# Interface mutations in a minibinder against a DUF3291 protein

The target was a DUF3291 domain-containing protein from Bacteroidota, and the sequence used may represent a single domain. Its site combined a helical surface bearing Glu73, Phe76, Tyr80 and Leu88 with a loop running from Phe138 to Lys141, and was rich in lysines.

Target sequence: MQLAQVNIAEMLAPIDDPIMADFVNNLDRINELAEKSDGFVWRLKGDEGNATAITVFDNLFLIINMSVWKDSESLFDFVYKTAHSDILKRKKEWFHKLPRMHMAFWYIENGHEPTPEEAKERLYYLQEHGETPYSFSFKSKFTETDAKEYIPKK

Starting binder sequence: SYKDELRRKALEAIEELKKKGFDDEDIEEFAEDMASFLVNRAKDGESIDDVVDEFYELLKKFAQ

Co-folded model of the target and the binder:
Amino acid sequence: MQLAQVNIAEMLAPIDDPIMADFVNNLDRINELAEKSDGFVWRLKGDEGNATAITVFDNLFLIINMSVWKDSESLFDFVYKTAHSDILKRKKEWFHKLPRMHMAFWYIENGHEPTPEEAKERLYYLQEHGETPYSFSFKSKFTETDAKEYIPKK
Amino acid sequence: SYKDELRRKALEAIEELKKKGFDDEDIEEFAEDMASFLVNRAKDGESIDDVVDEFYELLKKFAQ
């Protein structure tokens, strides 16, 4: 299996506002960095080559980022140990403080490309039930076997 | 236990950075996920000091 990851962020201004320009100007570079990272599998993108125009939520200021990785260690290394960390440190310039439960991980079969609706369901499950093998975060250590044996609550 | 000691040392590292004047808000933003991941990844017998040093240097980098 592979590890899917979603995060949501709430923009301080519309994507085309000058406040957002440095974020937008870095999107191609950061997406290329992810694609070249060890353990990268896939990322969600629209016709423009990124996810900023993909609407999943009623709030138009919410953007979705989703990607698939070999494992949680590959994802952690990309997030915290690459040039991505420089953008992560600047997130307060572009986004409101993250709401609780803004990021979720889950296991998928190899070759599956998760949809935004799938990611939304996993994020809401994490918000409702906490850390489980169905939906979790860096706070948990779950295996593929844990995910296969877990029966989600309705 | 080993994991309990590791968690306790990670909390001490957080407090040390706060005492040195690193930004409390940045520490609080990044520390929980970093500590949780590194602690959960740590294998029994791995040096507690090495794991905590990795955590401390990462958090310090983000909490300038």
């Amino acid at each position: 299996m592979q590890l899917a990851q979603v995060n949501i962020a709430e923009m301080l201004a519309p994507i085309d506002d000058p406040i957002m320009a440095d974020f937008v100007n870095n999107l191609d570079r950061i997406n290329e960095l992810a694609e070249k990272s060890d353990g990268f599998v896939w990322r969600l993108k629209g016709d423009e080559g990124n996810a900023t125009a993909i609407t999943v939520f009623d709030n138009l200021f919410l953007i979705i980022n989703m990607s698939v990785w070999k494992d949680s260690e590959s994802l952690f290394d990309f997030v915290y140990k690459t040039a991505h960390s420089d953008i992560l440190k600047r997130k307060k310039e572009w986004f409101h403080k993250l709401p609780r439960m803004h990021m979720a991980f889950w296991y998928i079969e190899n070759g599956h490309e998760p949809t935004p609706e799938e990611a939304k369901e996993r994020l809401y499950y994490l918000q409702e039930h906490g850390e489980t093998p169905y939906s979790f975060s860096f706070k948990s250590k779950f295996t593929e076997t844990d995910a296969k044996e877990y029966i989600p609550k309705k | 236990s080993y994991k309990d000691e590791l968690r306790r040392k990670a909390l001490e590292a957080i407090e040390e950075l706060k005492k040195k004047g690193f930004d409390d808000e940045d520490i609080e933003e990044f520390a929980e996920d970093m500590a949780s991941f590194l602690v959960n990844r740590a294998k029994d017998g791995e040096s507690i000091d090495d794991v905590v040093d990795e955590f401390y240097e990462l958090l310090k980098k983000f909490a300038q």

The 64-residue binder met this site with its second and third helices, and all residues numbered above 64 belong to the target. Each design was compared with its parent, the best design up to that point. All structures and outcomes are predictions from a model, and none was checked by experiment.

## Helix 2 and the target surface from Tyr80 to Lys141

The first design, E28V/F30H, ranked higher than the starting binder. Binder Phe30 had rested against target Leu88. His30 kept that contact and also packed against and hydrogen-bonded to target Tyr80, a plausible benefit of a ring with polar atoms. Position 28 made no lasting target contact in either form. Nearby, binder Asp24 replaced Asp26 as the partner of target Lys92, while binder Glu29 and Glu32 lost contacts. Neither mutation was tested alone, and both were carried forward.

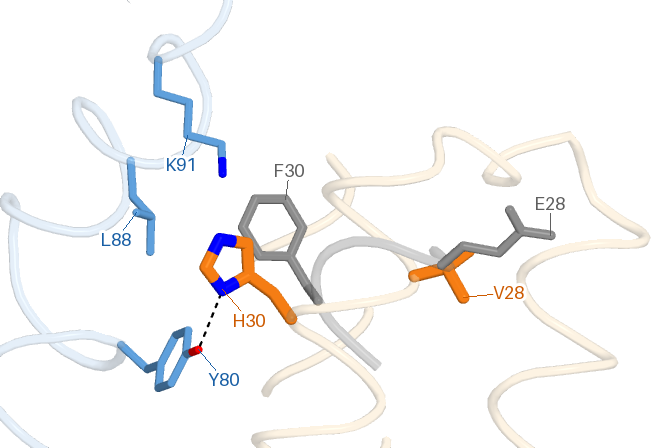
E28V/F30H near target Tyr80, Leu88 and Lys91, with old side chains in gray, new ones in orange and target residues in blue. Here and below, any dashes link polar atoms that lie close in one sampled model; the text goes by what most predictions agree on, which may be fewer bonds.

L38F/N40D/R41P was far less likely to bind, by the model. In the parent, Leu38 lay against target Phe76, Asn40 hydrogen-bonded to the backbone of target Lys139, and Arg41 paired with target Glu73. The variant could not be placed reliably. Proline may have disrupted helix 2, although its effect was not isolated.

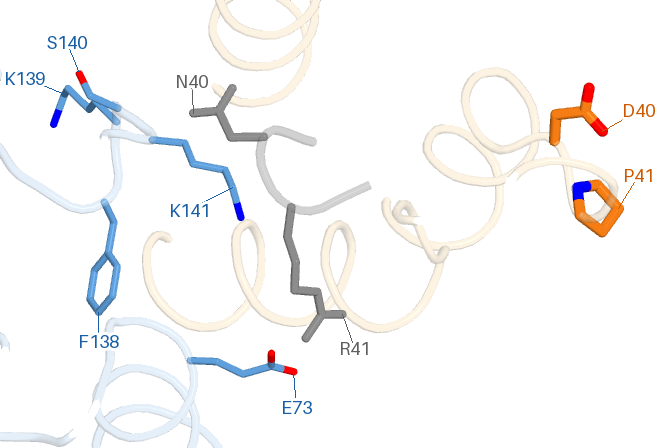
N40D and R41P overlaid on the parent's pose, beside target Glu73 and Phe138 to Lys141.

S36D/N40W/F62L was predicted to destabilize the complex severely. Asp36 only grazed target Lys139, where Ser36 had packed, and Trp40 touched target Lys141 without the hydrogen bond of Asn40. Binder Phe62 had spanned target Tyr80, Ser85, Leu88 and Lys89, whereas Leu62 scarcely reached Lys89. Any of these losses could have contributed.

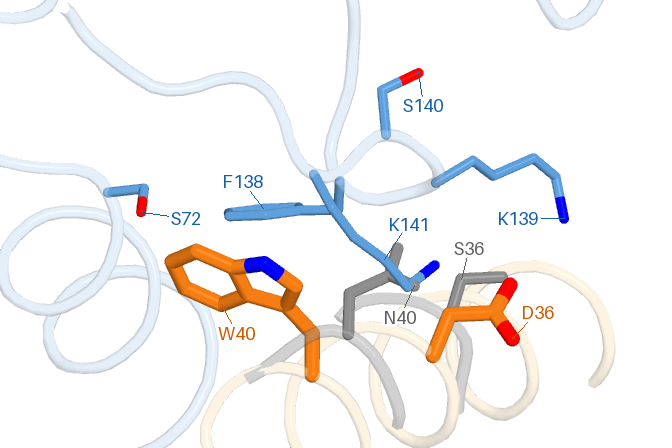
S36D and N40W beside target Ser72 and the loop from Phe138 to Lys141.

The single mutation N40S ranked lower than the parent. Serine lost the hydrogen bond to the target Lys139 backbone and most of the contact with Lys141, suggesting that it was too short to engage this loop in either way.

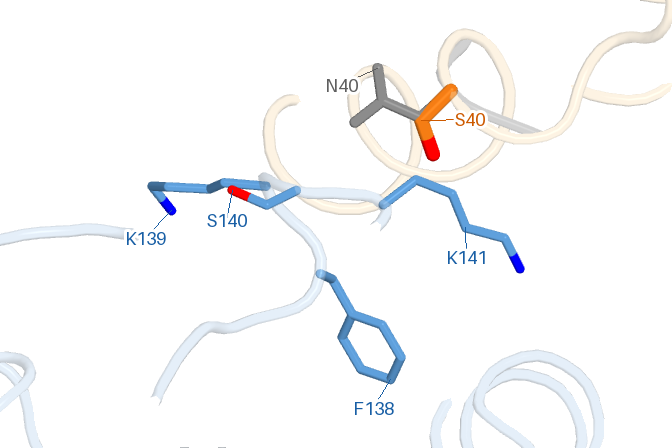
N40S facing target Lys139, Ser140 and Lys141.

## The charged rim

D24E/E25D/E54R was predicted to stabilize the complex and became the parent. Glu24 and Asp25 preserved the salt bridges to target Lys92 and Lys97, respectively. Arg54 gave up the bridge from Glu54 to target Lys81 and found no steady partner on the target. Binder Arg41, however, gained a hydrogen bond to target Ser72 and packing against Lys141, and no longer lay near the like charge of Lys81.

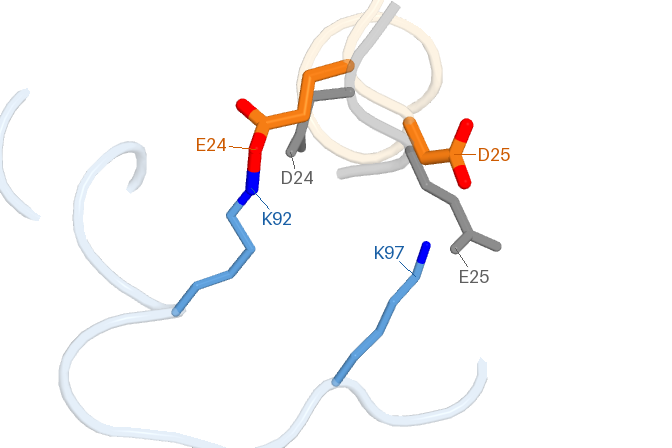
D24E and E25D with target Lys92 and Lys97.

Reversing one of those mutations, R54E, gave a lower rank. The salt bridge to target Lys81 returned, but binder Arg41 again sat near that lysine and lost its hydrogen bond to target Ser72 and its packing on Glu73 and Lys141. Arg54 was therefore useful in its own right, perhaps by favoring a better position for Arg41, and it was retained.

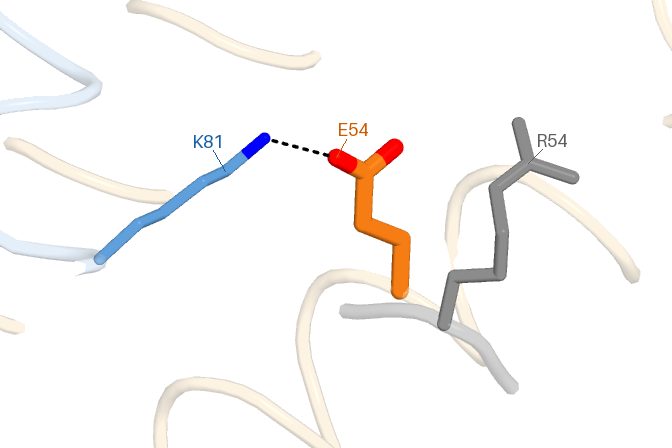
R54E opposite target Lys81.

## The central patch around target Phe76 and its borders

With L38Y, the binder was more likely to bind, by the model. Both leucine and tyrosine packed against target Phe76, and binder Phe37 lost a contact with target Ser72. An aromatic ring may fit Phe76 better, but no new contact explained the gain. Tyr38 was carried forward.

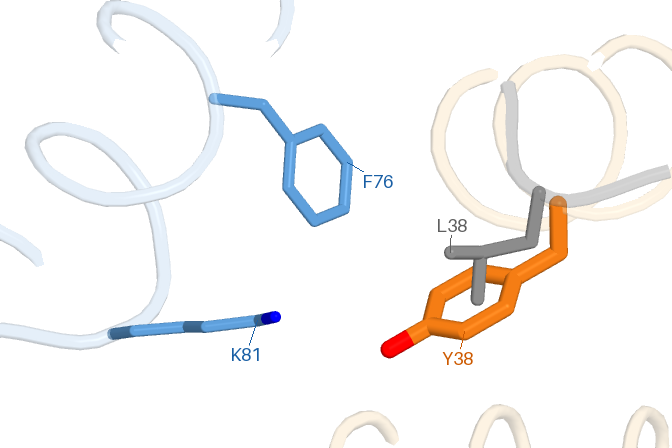
L38Y beside target Phe76 and Lys81.

R41L/L58M/F62V ranked far below this parent. Leu41 could supply neither the salt bridge to target Glu73 nor the hydrogen bond to Ser72. Met58 lost contact with target Phe76, and Val62 with target Lys89. The binder also shifted, breaking the links from its Asp33 and Asn40 to target Lys139, so the disturbance extended beyond the mutated positions.

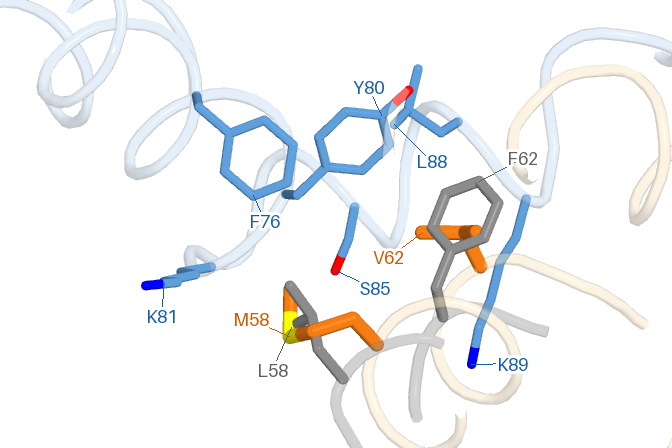
L58M and F62V against target Phe76, Tyr80, Lys81, Leu88 and Lys89.

For F37K/Q64G, the model predicted strong destabilization and gave no dependable pose. Binder Phe37 had sat among target Glu73, Phe76 and Phe138, while the terminal Gln64 only brushed target Lys89. Placing a charge between two target phenylalanines seems the likelier cause, though the mutations were not separated.

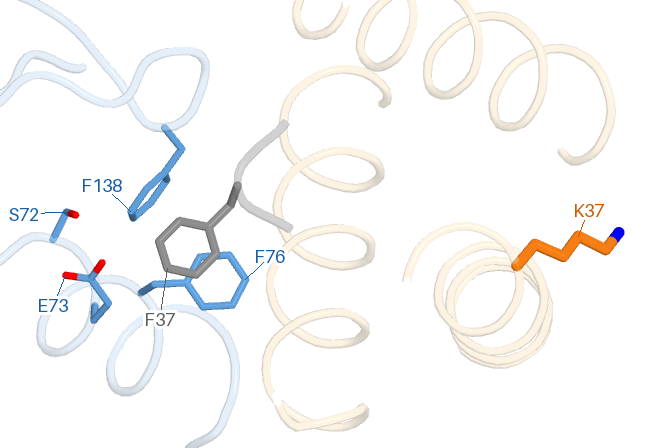
F37K superimposed on the parent's pose, among target Ser72, Glu73, Phe76 and Phe138.

N40D left the rank essentially unchanged, and the parent was kept. Asp40 lost the hydrogen bond to the target Lys139 backbone but packed against Lys141. That bond thus appeared dispensable here. Unlike serine, aspartate matches asparagine in size, and its charge may suit the neighboring lysines.

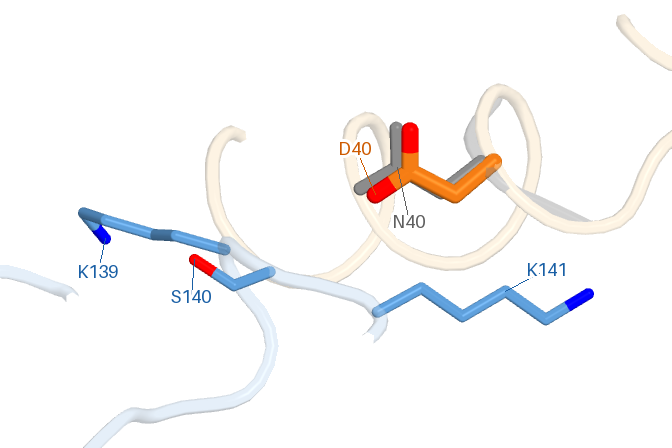
N40D next to target Lys139, Ser140 and Lys141.

F37W was about as likely to bind as the parent, by the model, and was not adopted. Tryptophan covered the same target residues, Glu73, Phe76 and Phe138, while binder Arg41 lost its packing on Glu73. The site apparently accommodated a larger ring without gaining from it.

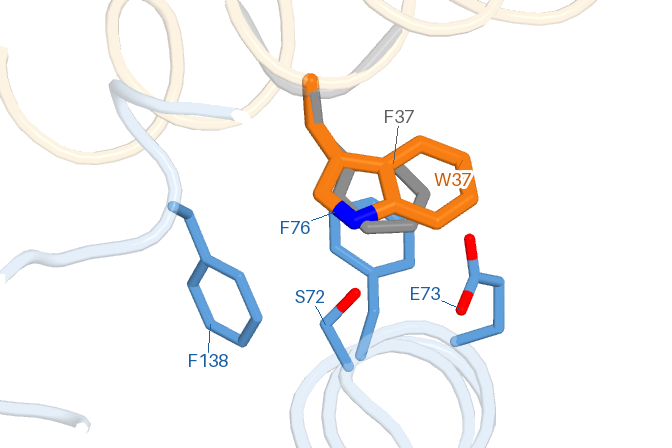
F37W among target Glu73, Phe76 and Phe138.

A much lower rank followed F37V/N40E. Val37 still touched both target phenylalanines but no longer reached Glu73. Glu40 exchanged the hydrogen bond to target Lys139 for a salt bridge with Lys141, and binder Arg41 lost its hold on target Ser72 and Lys141. The new charge pair may have been too little to offset a smaller side chain at position 37.

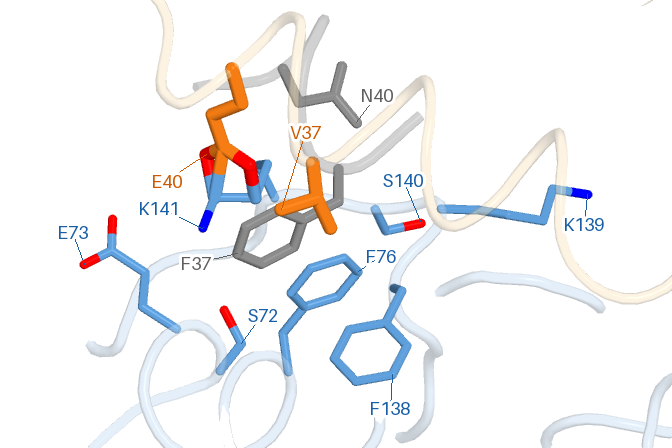
F37V/N40E with target Glu73, Phe76 and Phe138 to Lys141.

A35I/F37Y/R41N was predicted to destabilize the complex greatly. Position 35 had no steady target contact before or after, and Tyr37 kept the partners of Phe37. Asn41 hydrogen-bonded to target Lys141 but lacked arginine's links to Ser72 and Glu73. That was the most visible loss, although the added hydroxyl at 37 or bulk at 35 could also have mattered.

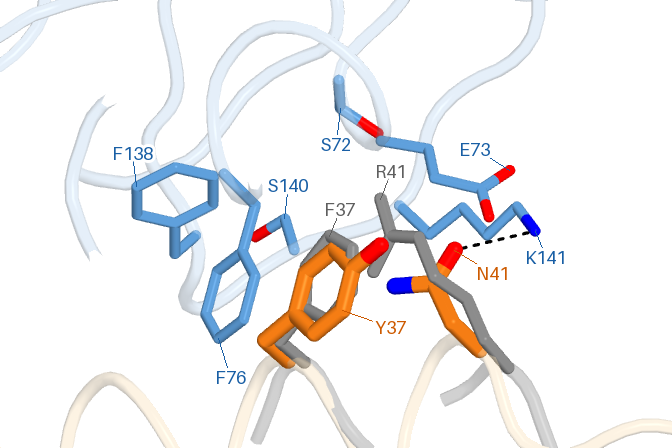
F37Y and R41N near target Ser72, Glu73, Phe76, Phe138 and Lys141.

## The binder's C-terminus and the face of helix 2

F62Q/Q64W also ranked far lower. Gln62 touched target Tyr80 and hydrogen-bonded to its backbone, but gave up the contacts of Phe62 with target Leu88 and Lys89. Trp64, like the glutamine before it, hardly met Lys89. A polar side chain at 62 was probably a poor substitute for a broad nonpolar ring.

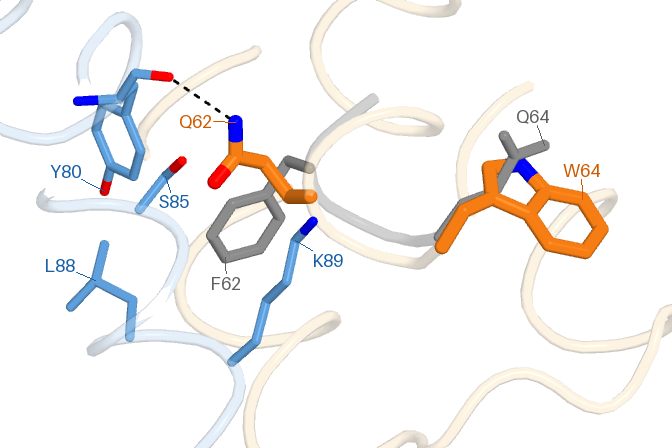
F62Q/Q64W beside target Tyr80, Ser85, Leu88 and Lys89.

By the model, F37M alone made binding much less likely. Methionine stayed against target Glu73 and Phe76 but lost Phe138, and binder Phe62 lost its backbone hydrogen bond to target Lys89. Taken with the tolerance of tryptophan, this suggested that position 37 needed a large aromatic surface, beyond simple hydrophobicity.

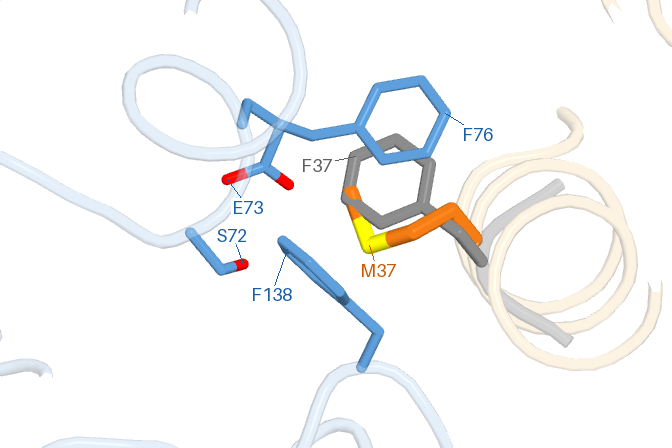
F37M amid target Ser72, Glu73, Phe76 and Phe138.

Severe destabilization was predicted for F37R/F62M. The design removed both the ring lying against target Phe76 and Phe138 and the ring covering target Tyr80 and Leu88. No reliable binding arrangement emerged, so the loss of these anchors is only an inferred cause.

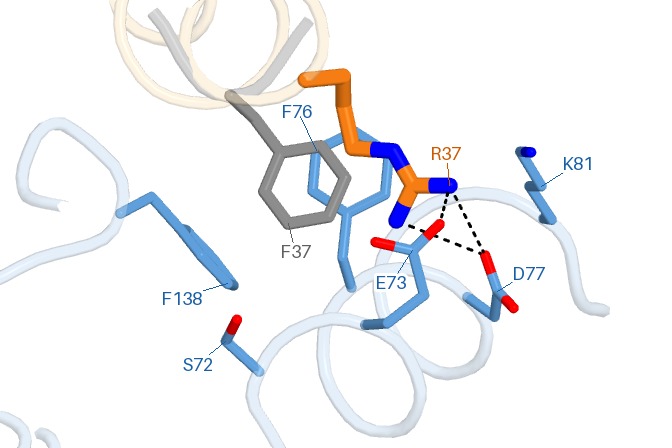
F37R with target Glu73, Phe76, Asp77, Lys81 and Phe138.

D26E/D33M/N40Y ranked far beneath the parent and could not be positioned with confidence. Binder Asp26 had made only marginal contact with target Lys97, but Asp33 and Asn40 had held target Lys139 by its side chain and backbone, respectively. Removing both links, or crowding the loop with tyrosine, may have been responsible.

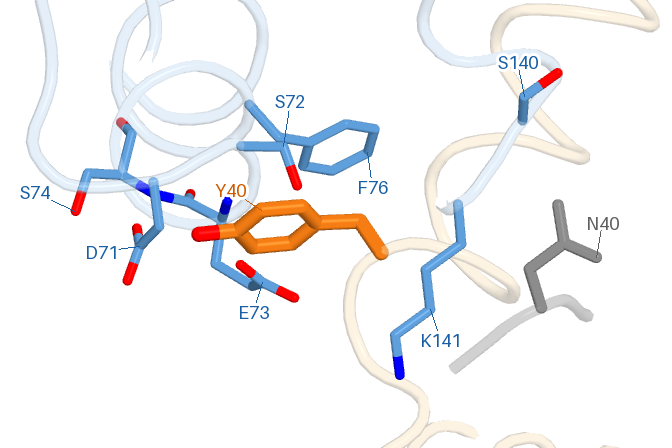
N40Y laid over the parent's pose, near target Ser72, Glu73, Ser140 and Lys141.

F37H/N40E/K61T was much less likely to bind, according to the model. The smaller, more polar His37 retained target Glu73 and Phe76 but lost Phe138, as methionine had. Glu40 lacked the hydrogen bond of Asn40 and only skimmed the target loop, while position 61 remained at the fringe of target Lys89. The changes at 37 and 40 were the more plausible causes.

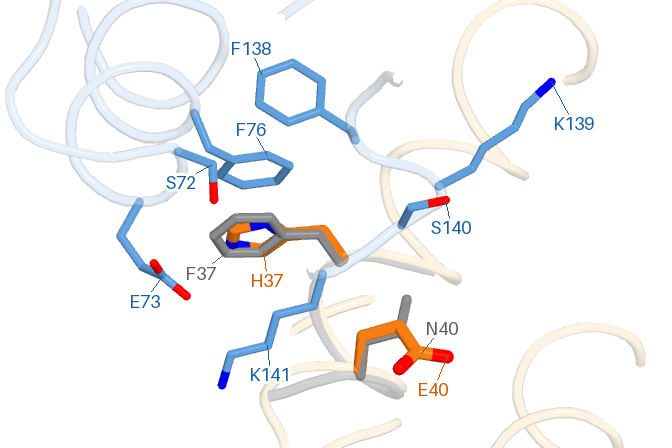
F37H and N40E against target Glu73, Phe76 and Phe138 to Lys141.

## The interface as a whole

The best design overall was the one produced by L38Y. It carried D24E/E25D/E28V/F30H/L38Y/E54R, ranked far higher than the starting binder and had a confidently predicted interface.

Final binder sequence: SYKDELRRKALEAIEELKKKGFDEDDIVEHAEDMASFYVNRAKDGESIDDVVDRFYELLKKFAQ

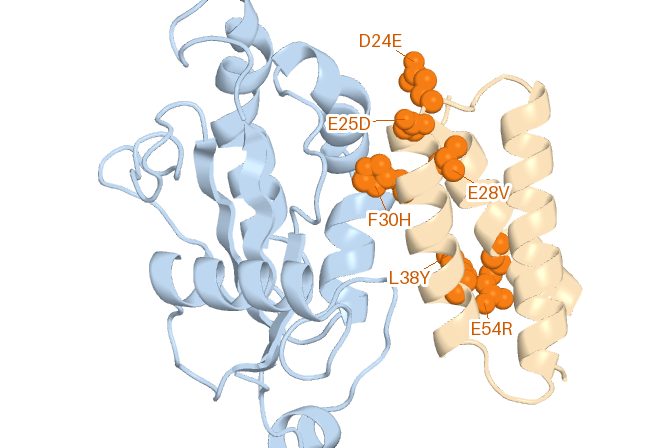
The final complex, with the target in pale blue, the binder in pale orange and side chains that differ from the start as orange spheres.

The predictions favored an aromatic core on the binder: phenylalanine or tryptophan at 37 against target Phe76 and Phe138, and tyrosine at 38 against Phe76. Phenylalanine also appeared preferable at 62, across target Tyr80, Leu88 and Lys89, though it was only replaced alongside other mutations. Binder Met34 and Leu58 completed this surface, and His30, introduced together with Val28, added a hydrogen bond to target Tyr80.

Around the core, the favored arrangement had binder Arg41 reaching target Ser72 and Glu73, asparagine or aspartate at 40 beside the target loop, and acidic residues at 24, 29 and 33 facing target Lys92, Lys97 and Lys139. Charge pairing was not a sufficient guide, since arginine at 54 outranked a salt-bridging glutamate. The predictions argued directly against methionine at 37 and serine at 40. Less directly, they disfavored small or charged residues at 37, nonaromatic residues at 62, and replacement of Arg41, including by a helix-breaking proline.